# Mutating a nanobody against a YwqK family antitoxin

The target is a YwqK family antitoxin from Opitutae, or possibly one domain of it: MLGFVSLLALMGCGSDEPEEAKPVSTDPALNPVVTSEPIPVAPDLTYIPGSDRDASEIMRDFGQPLSTLPVMDSNQSVLGPDGKVYSPGDEGALFTGKLRELYPDGRPAFESSYLEGVPHGNQLRWHESGHLALESLFEDGRLVGMKTRWWPDGRKREEEYWSDGRFRGRRLWDSDGRLTREELVNF

The starting binder is a 120-residue nanobody: QVQLQESGGGLVQPGGSLRLSCAASGSSISTYSMGWYRQDPGKGRELVALITSGGSTLYAGSVKGRFTISRDNAKNTVYLEMSSLKPEDTAVYYCNAQRFSGLLGWIQFWGQGTQVTVSS

A model of the two together, with the target as the first chain:
């Protein structure tokens, strides 16, 4: 009963994995894929999310340019008992806007778009180096599309494929850019 | 890690007042939003009041105007002043510390709870 930590997949709001997946050996022979479904044959190594909307389509739900959305620092945010994010001050005001966190020097560390208190649109995290560390896409609080992690130097580390909050597969690369693991499920 | 200990609960008559305290240890609460939640047996916890690290407050509609949350970061303590208490306020009251971290998501710590009983 392995590897269905897909539970992490369902937690779109405020619930990232507690730590980055540690790189395993870069040699595929040392970290073989589980053989009951060895390498999915089609479509080669390419994965395209199913019928989910892409980021630009999802972002149109805000009804205004993204640059005009309110920005709230994470230290002012409130998680309600319903698991939704609220603006402080007004009773019952669900947050629509961008939640952000900054490094001590003021550079961005995290940004996530929220619609009516749930993640909706892009979620981004940066390494201290300034390179993007994580990009996720949410629709109505559910992880969809591609969740990508990068090494601190900006090389790709992991792609996860999601549809309607359900894990569909992943690819892992080592810090030299070599693909070290691929796990794909039915699309 | 933050450890939270509530005190000040007890039995009080309707219309009475109580002051709950939540003493924190292990780390400063200055970067946390601090809150009070309450729970009836068999139900989930409901928000009563919350005060952000920046000092903004949020109250449940059922307690607005009767309860006041405050924080004293120098004493690492959060308070809930409860007045005009009603039998419906009877519950176990929990102190909560919460903070969003872009790396870890929402981080929460809970106290052990203190019983408040409003009965004649």
């Amino acid at each position: 009963m392995l590897g269905f930590v897909s539970l992490l997949a369902l937690m779109g709001c405020g619930s990232d994995e507690p730590e980055e997946a540690k790189p395993v050996s870069t040699d595929p022979a040392l970290n073989p894929v589980v053989t009951s479904e060895p390498i999915p044959v089609a479509p080669d190594l390419t994965y395209i999310p199913g019928s989910d909307r892409d980021a630009s389509e999802i972002m149109r739900d805000f009804g205004q340019p993204l640059s005009t959305l309110p920005v709230m620092d994470s230290n002012q945010s409130v998680l309600g008992p319903d698991g939704k994010v609220y603006s402080p001050g007004d009773e019952g005001a669900l947050f629509t806007g961008k939640l952000r966190e900054l490094y001590p020097d003021g550079r961005p560390a995290f940004e996530s778009s929220y619609l009516e208190g749930v993640p909706h649109g892009n979620q981004l995290r940066w390494h201290e180096s300034g390179h993007l560390a994580l990009e996720s896409l949410f629709e109505d609080g559910r992880l969809v599309g591609m969740k990508t992690r990068w090494w601190p130097d900006g090389r790709k580390r992991e792609e996860e494929y999601w549809s309607d909050g359900r894990f569909r597969g992943r690819r892992l690369w080592d810090s030299d850019g070599r693909l070290t693991r691929e796990e794909l499920v039915n699309f | 890690q933050v450890q939270l200990q509530e005190s000040g609960g007890g039995l009080v008559q309707p219309g009475g007042s109580l002051r709950l305290s939540c003493a924190a240890s292990g780390s400063s609460i200055s970067t946390y939003s601090m809150g009070w939640y309450r729970q009836d047996p068999g139900k989930g916890r409901e928000l009563v009041a919350l005060i952000t690290s920046g000092g903004s407050t949020l109250y449940a509609g059922s307690v607005k105007g009767r309860f006041t949350i405050s924080r004293d970061n120098a004493k690492n303590t959060v308070y809930l002043e409860m007045s005009s208490l009603k039998p419906e306020d009877t519950a176990v009251y929990y102190c909560n510390a919460q903070r969003f971290s872009g790396l870890l998501g929402w981080i929460q710590f809970w106290g052990q709870g203190t019983q408040v009983t409003v009965s004649s």

Numbering runs sequentially along each chain, with no antibody scheme. All structures and changes in binding described here are computed rather than measured.

The site centres on a target segment running from helix (Ser74 to Gln76) through Ser77 into a strand (Val78, Leu79). The binder's CDR2 meets Asn75, Gln76, Val78 and the target's loop residue Pro88. CDR3 lies along Ser77 to Leu79 and reaches the target's strand residues Leu99, Glu101 and Phe110, while the framework touches the target's Pro81.

Each variant is compared with the reference, meaning the best design so far.

## F100L

Is the interaction with the target likely to be reinforced by F100L?

Result: No, it is likely undermined. In the reference, Phe100 of CDR3 packs against the target's Ser74, Leu99 and Phe110. With leucine, the binder cannot be placed reliably. Leucine is hydrophobic too, so the loss suggests that this patch needs the size or flat face of a ring.

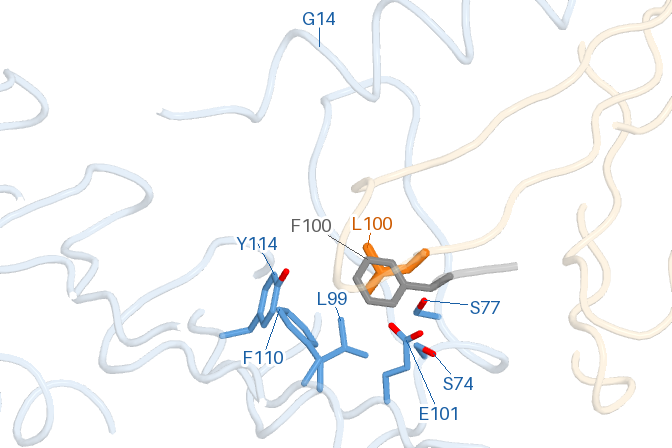
F100L near the target's Ser74, Leu99 and Phe110, with the old side chain gray, the new one orange and target residues blue. Here and below, any dashes link polar atoms that lie close in one sampled model; a bond that most other predictions lack is treated as absent in the text.

## S53I and G105S

Is predicted binding enhanced by the S53I/G105S variant?

Result: No, it is essentially unaltered. In CDR2, Ser53 hydrogen-bonds to the backbone of the target's Asn75, whereas isoleucine packs against that residue. In CDR3, Gly105 grazes the target's Ser15, and serine finds no lasting partner.

The binder shifts, bringing its Leu104 against the target's Tyr114 and Phe138. Meanwhile its Gly102 loses a bond to Glu101, and its Trp106 leaves Ser77 and Val78. Gains and losses may cancel, and the reference stays.

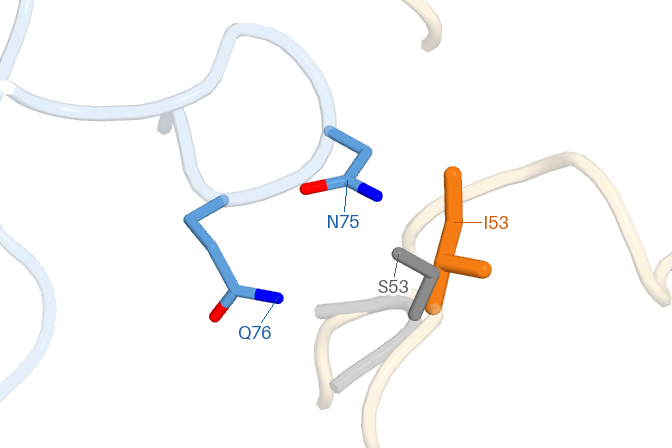
S53I beside the target's Asn75 and Gln76.

## S56R and L104E

True or false: compared with the reference, S56R with L104E changes predicted binding very little.

Result: False; predicted binding deteriorates. Ser56 of CDR2 rests on the target's Pro88, while Leu104 of CDR3 has no regular contact. The variant's position is uncertain. A long, charged arginine may fit poorly against the proline ring, but the new glutamate could also be responsible.

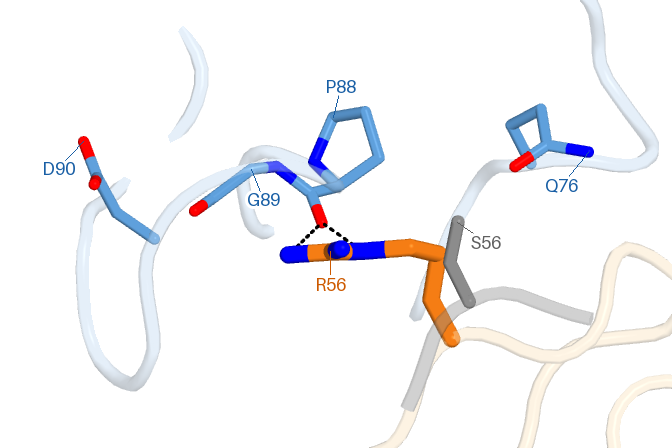
S56R near the target's Gln76, Pro88, Gly89 and Asp90.

## Q98V and F100Y

Is Q98V with F100Y tolerated without loss of predicted affinity?

Result: No, predicted affinity is lost, and no dependable binding arrangement emerges. Gln98 of CDR3 hydrogen-bonds to the backbone of the target's Leu79, which a valine side chain cannot do. Tyrosine keeps the binder's ring at 100 but adds a hydroxyl near the target's hydrophobic Leu99 and Phe110. Either change could be costly.

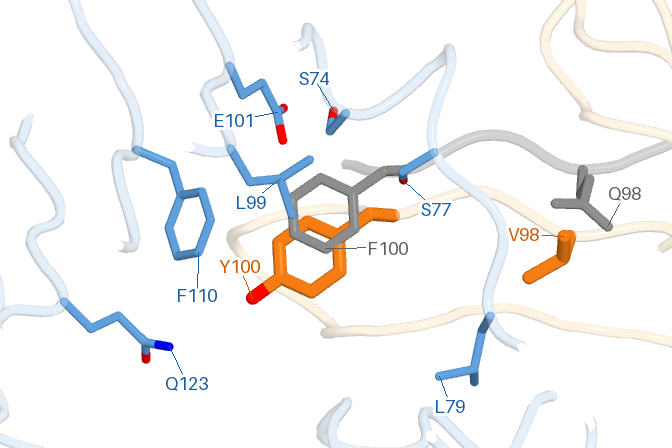
Q98V and F100Y with the target's Ser74, Leu79, Leu99 and Phe110.

## T57R and S101L

Would the T57R/S101L variant be expected to bind less well than the reference?

Result: Yes, it is expected to bind less well. Thr57 of CDR2 only brushes the target's Gly89, and Ser101 of CDR3 only brushes the target's Glu101. With both enlarged, the modelled complex becomes doubtful. Such faint contacts do not explain the loss.

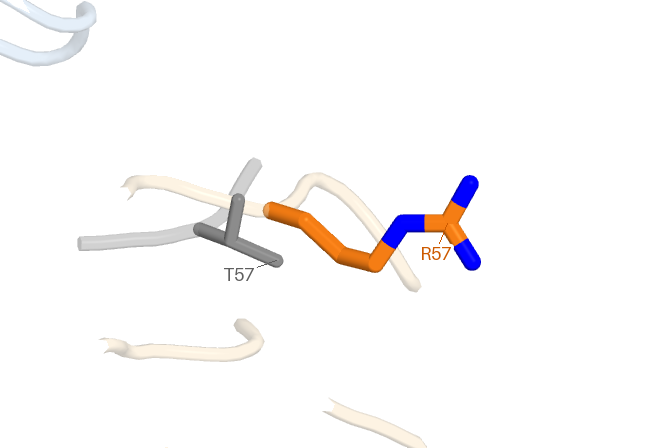
T57R, with no target residue close enough to be drawn.

## S56H and L103Y

Is the interaction likely to be reinforced by S56H with L103Y?

Result: No, it is likely undermined. The binder's Ser56 sits against the target's Pro88, and Leu103 of CDR3 lightly touches the target's Arg125. Rings at both positions leave the binder without a clear placement. As with arginine, crowding at 56 is plausible but not isolated.

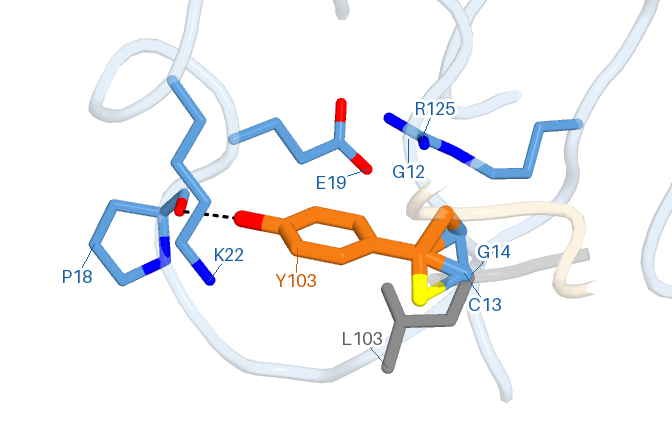
L103Y near the target's Cys13, Glu19, Lys22 and Arg125.

## G54P

Is predicted binding enhanced by the G54P variant?

Result: Yes, predicted binding is enhanced. Gly54 of CDR2 hardly reaches the target's Gln76, whereas proline packs against both Asn75 and Gln76. The binder's Ser56 gains a hydrogen bond to Gln76, although its Ser53 loses the bond to Asn75. Proline probably helps by adding contact surface and stiffening the loop. This variant becomes the reference.

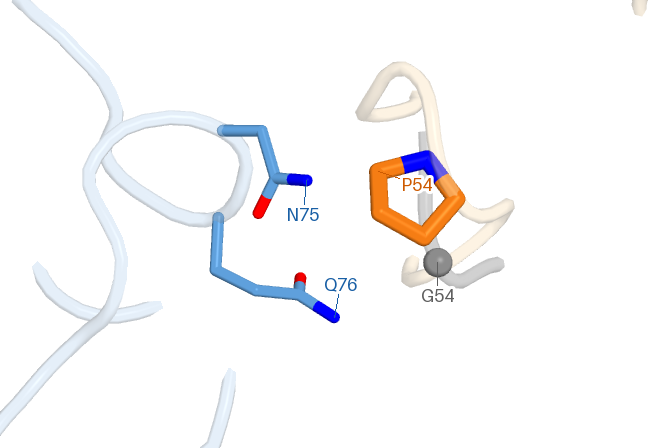
G54P beside the target's Asn75 and Gln76.

## P54G and R99L

True or false: compared with the reference, P54G with R99L changes predicted binding very little.

Result: False; predicted binding deteriorates sharply. Restoring glycine gives up the packing on the target's Asn75 and Gln76, and the binder shifts. Neither arginine nor leucine at CDR3 position 99 makes steady contact. Losing proline probably accounts for part of the drop, though R99L may add an indirect cost.

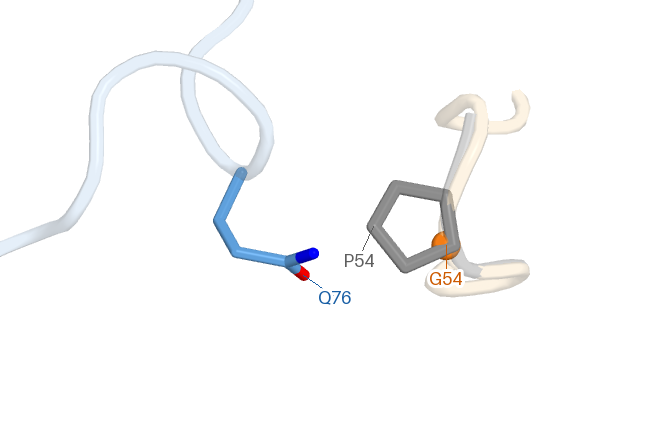
P54G near the target's Gln76, with the old binder laid onto the new pose.

## G102N and L104I

Is G102N with L104I tolerated without loss of predicted affinity?

Result: Yes, and predicted affinity even improves. Gly102 of CDR3 offers only a backbone hydrogen bond to the target's Glu101. Asparagine bonds to Glu101 through its side chain and packs against the target's Glu101, Phe110 and Arg125. The binder's Leu103 also settles on Arg125, while position 104 still lacks a steady partner.

A small, neutral amide suits a spot flanked by opposite charges, so G102N is the likelier contributor, although it is not tested alone. Both mutations enter the reference.

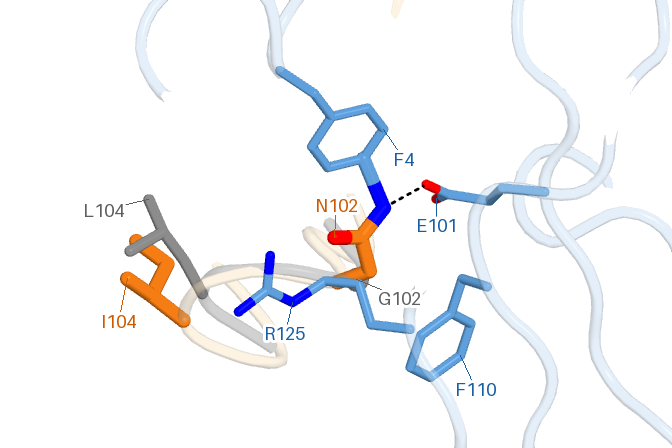
G102N and L104I with the target's Phe4, Glu101, Phe110 and Arg125.

## L103V and W106M

Would the L103V/W106M variant be expected to bind less well than the reference?

Result: Yes, it is expected to bind far less well. The binder's Leu103 packs on the target's Arg125, and Trp106 of CDR3 covers Ser77, Val78, Leu79 and Val85. The variant has no trustworthy placement. Valine has less reach and methionine lacks the broad indole surface, so both may give up packing.

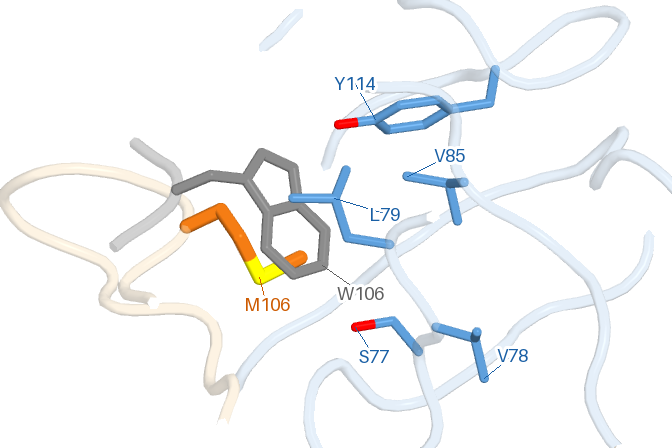
W106M near the target's Ser77, Val78, Leu79, Val85 and Tyr114.

## S56M and Q98E

Is the interaction likely to be reinforced by S56M with Q98E?

Result: No, it is likely undermined severely, and how the variant would sit is unclear. The binder's Ser56 bonds to the target's Gln76 and touches Pro88, while its Gln98 bonds to and packs on Leu79. Methionine removes the hydroxyl. Glutamate keeps glutamine's shape but adds charge and cannot ordinarily donate a hydrogen bond. Both polar contacts may therefore suffer.

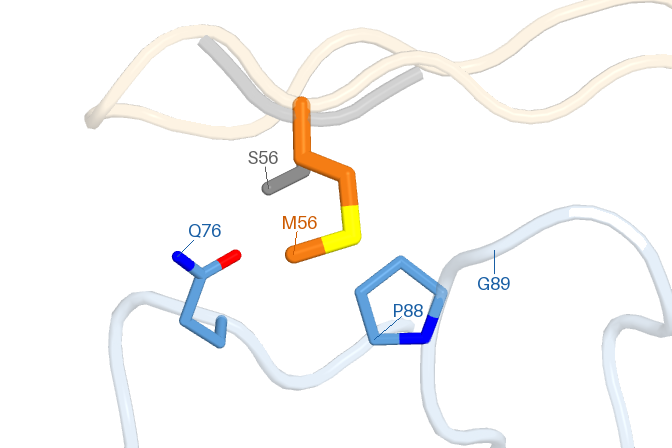
S56M near the target's Gln76, Pro88 and Gly89, with the variant laid onto the earlier design's pose.

## T52S and Q98S

Is predicted binding enhanced by the T52S/Q98S variant?

Result: No, predicted binding is greatly diminished. Thr52 of CDR2 both bonds to and packs on the target's Gln76, much as the binder's Gln98 does with Leu79. The variant cannot be positioned with confidence. Serine can still hydrogen-bond but offers less carbon surface, which suggests that packing matters at one or both positions.

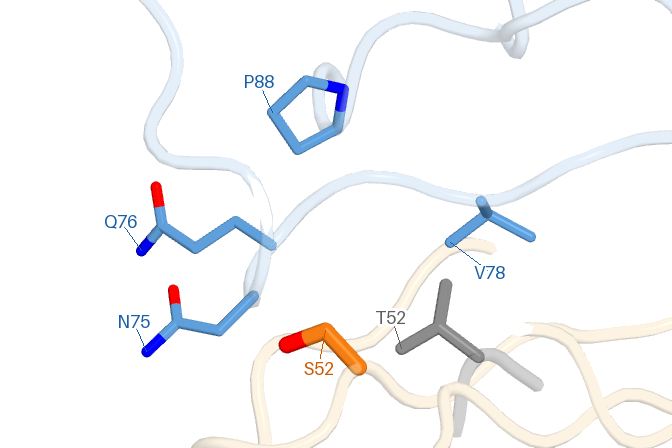
T52S near the target's Asn75, Gln76, Val78 and Pro88.

## S56T and Q98T

True or false: compared with the reference, S56T with Q98T changes predicted binding very little.

Result: False; predicted binding improves. Both threonines keep the old contacts, Thr56 with the target's Gln76 and Pro88, and Thr98 with Leu79, hydrogen bonds included. The binder shifts, and its Ser33 in CDR1 now bonds to the backbone of the target's Ser77. Its Leu50 reaches Pro88, and its Trp106 leaves Val78 but bonds to Tyr114.

Threonine combines a hydroxyl with a methyl group in a compact shape, which may allow a better overall fit. Neither mutation can be credited separately, and both join the reference.

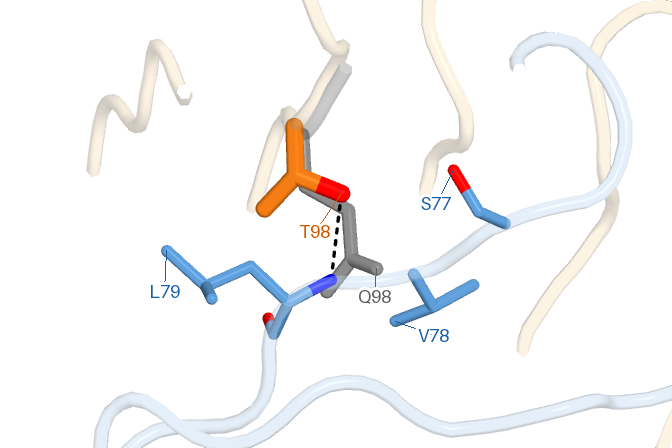
Q98T beside the target's Ser77, Val78 and Leu79, with the old binder laid onto the new pose.

## P54E and G105A

Is P54E with G105A tolerated without loss of predicted affinity?

Result: No, much predicted affinity is lost, and the binder's placement is unresolved. Flexible, charged glutamate replaces the proline that packs on the target's Asn75 and Gln76. The binder's Gly105 only skims the target's Met11, but alanine might restrict how CDR3 bends. Either could contribute.

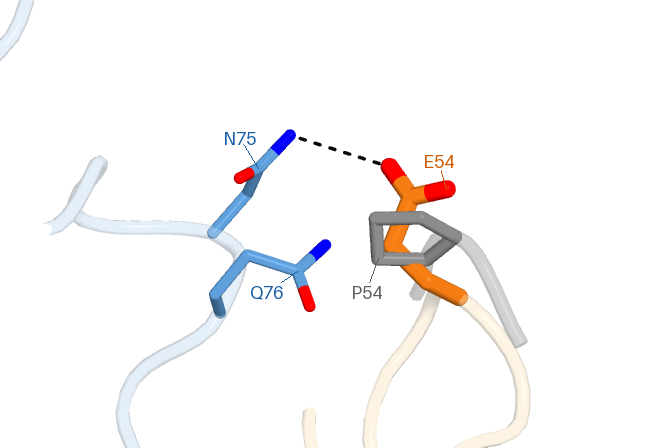
P54E beside the target's Asn75 and Gln76.

## N102G and W106F

Would the N102G/W106F variant be expected to bind less well than the reference?

Result: Yes, it is expected to bind much less well. Glycine at 102 makes backbone bonds to the target's Glu101 and Arg125 but loses asparagine's side-chain bond and its packing on Glu101 and Phe110. Phenylalanine at 106 still covers the target's Ser77, Leu79 and Val85. It loses Leu99 and, lacking the indole NH, the bond to Tyr114.

The binder shifts: its Leu50 and Leu58 leave Pro88, and its Thr98 loses the bond to Leu79. A new salt bridge from the binder's Lys64 to the target's Glu91 apparently cannot compensate.

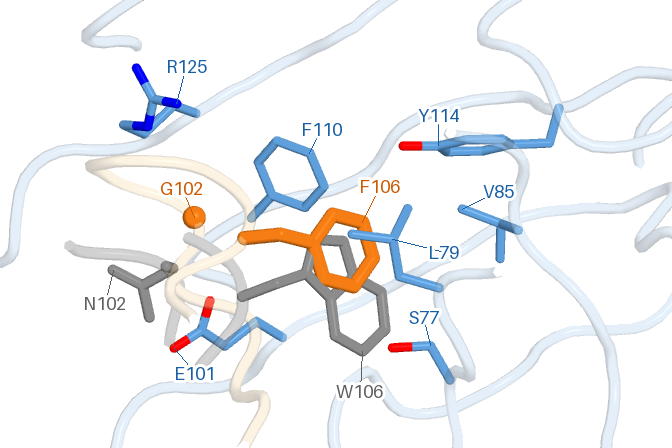
N102G and W106F with the target's Leu79, Val85, Glu101, Phe110, Tyr114 and Arg125.

## P54S and W106L

Is the interaction likely to be reinforced by P54S with W106L?

Result: No, it is likely undermined badly, with no convincing model of the complex. Serine lacks the rigid ring that meets the target's Asn75 and Gln76. Leucine is smaller than the tryptophan spanning Ser77, Leu79, Val85 and Leu99, and cannot bond to Tyr114. Both interactions are probably weakened.

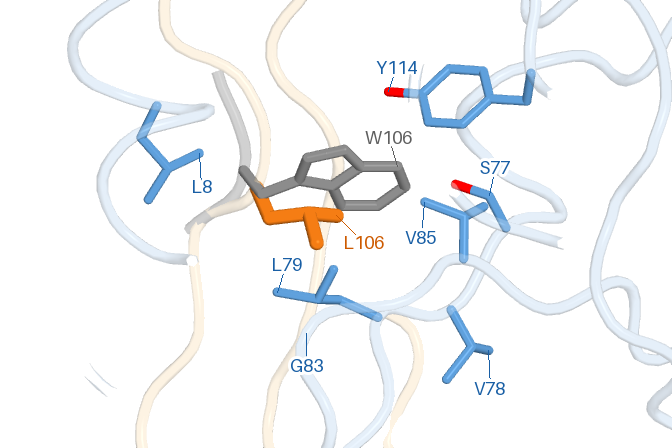
W106L near the target's Ser77, Leu79, Val85 and Tyr114, with the variant laid onto the earlier design's pose.

## The final design

The best design carries G54P, S56T, Q98T, G102N and L104I. It is predicted to bind far better than the start, and its interface is modelled with confidence.

Its sequence is: QVQLQESGGGLVQPGGSLRLSCAASGSSISTYSMGWYRQDPGKGRELVALITSPGTTLYAGSVKGRFTISRDNAKNTVYLEMSSLKPEDTAVYYCNATRFSNLIGWIQFWGQGTQVTVSS

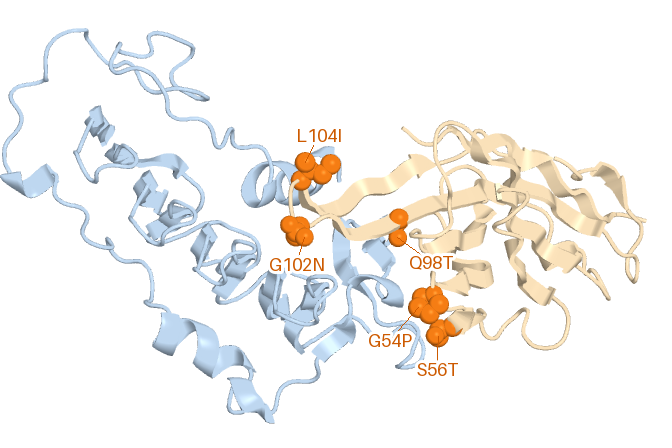
The whole final complex, with the target pale blue, the binder pale orange and side chains that differ from the start as orange spheres.

## What this target wants from a binder

In CDR2, the predictions favor compact side chains around the target's Asn75, Gln76 and Pro88: a rigid proline at 54, and threonines at 52 and 56 that both pack and hydrogen-bond. The binder's Leu50 and Leu58 add packing on Pro88.

In CDR3, they favor threonine at 98 against the target's Leu79, and phenylalanine at 100 against its Leu99 and Phe110. Position 102 suits a small amide that bonds to the target's Glu101. Position 106 suits tryptophan, which covers a largely hydrophobic surface and bonds to Tyr114. In support, the binder's Ser33 and Gln108 bond to the target's backbone, and its framework residues Tyr37 and Trp110 pack on Pro81.

The predictions disfavor shrinking the aromatics at 100 or 106, replacing Pro54, putting long or bulky side chains at 56, and using valine, glutamate or serine at 98. Only proline at 54 and phenylalanine at 100 are supported by single mutations. The other preferences are inferred from paired changes and modelled contacts, and are less certain.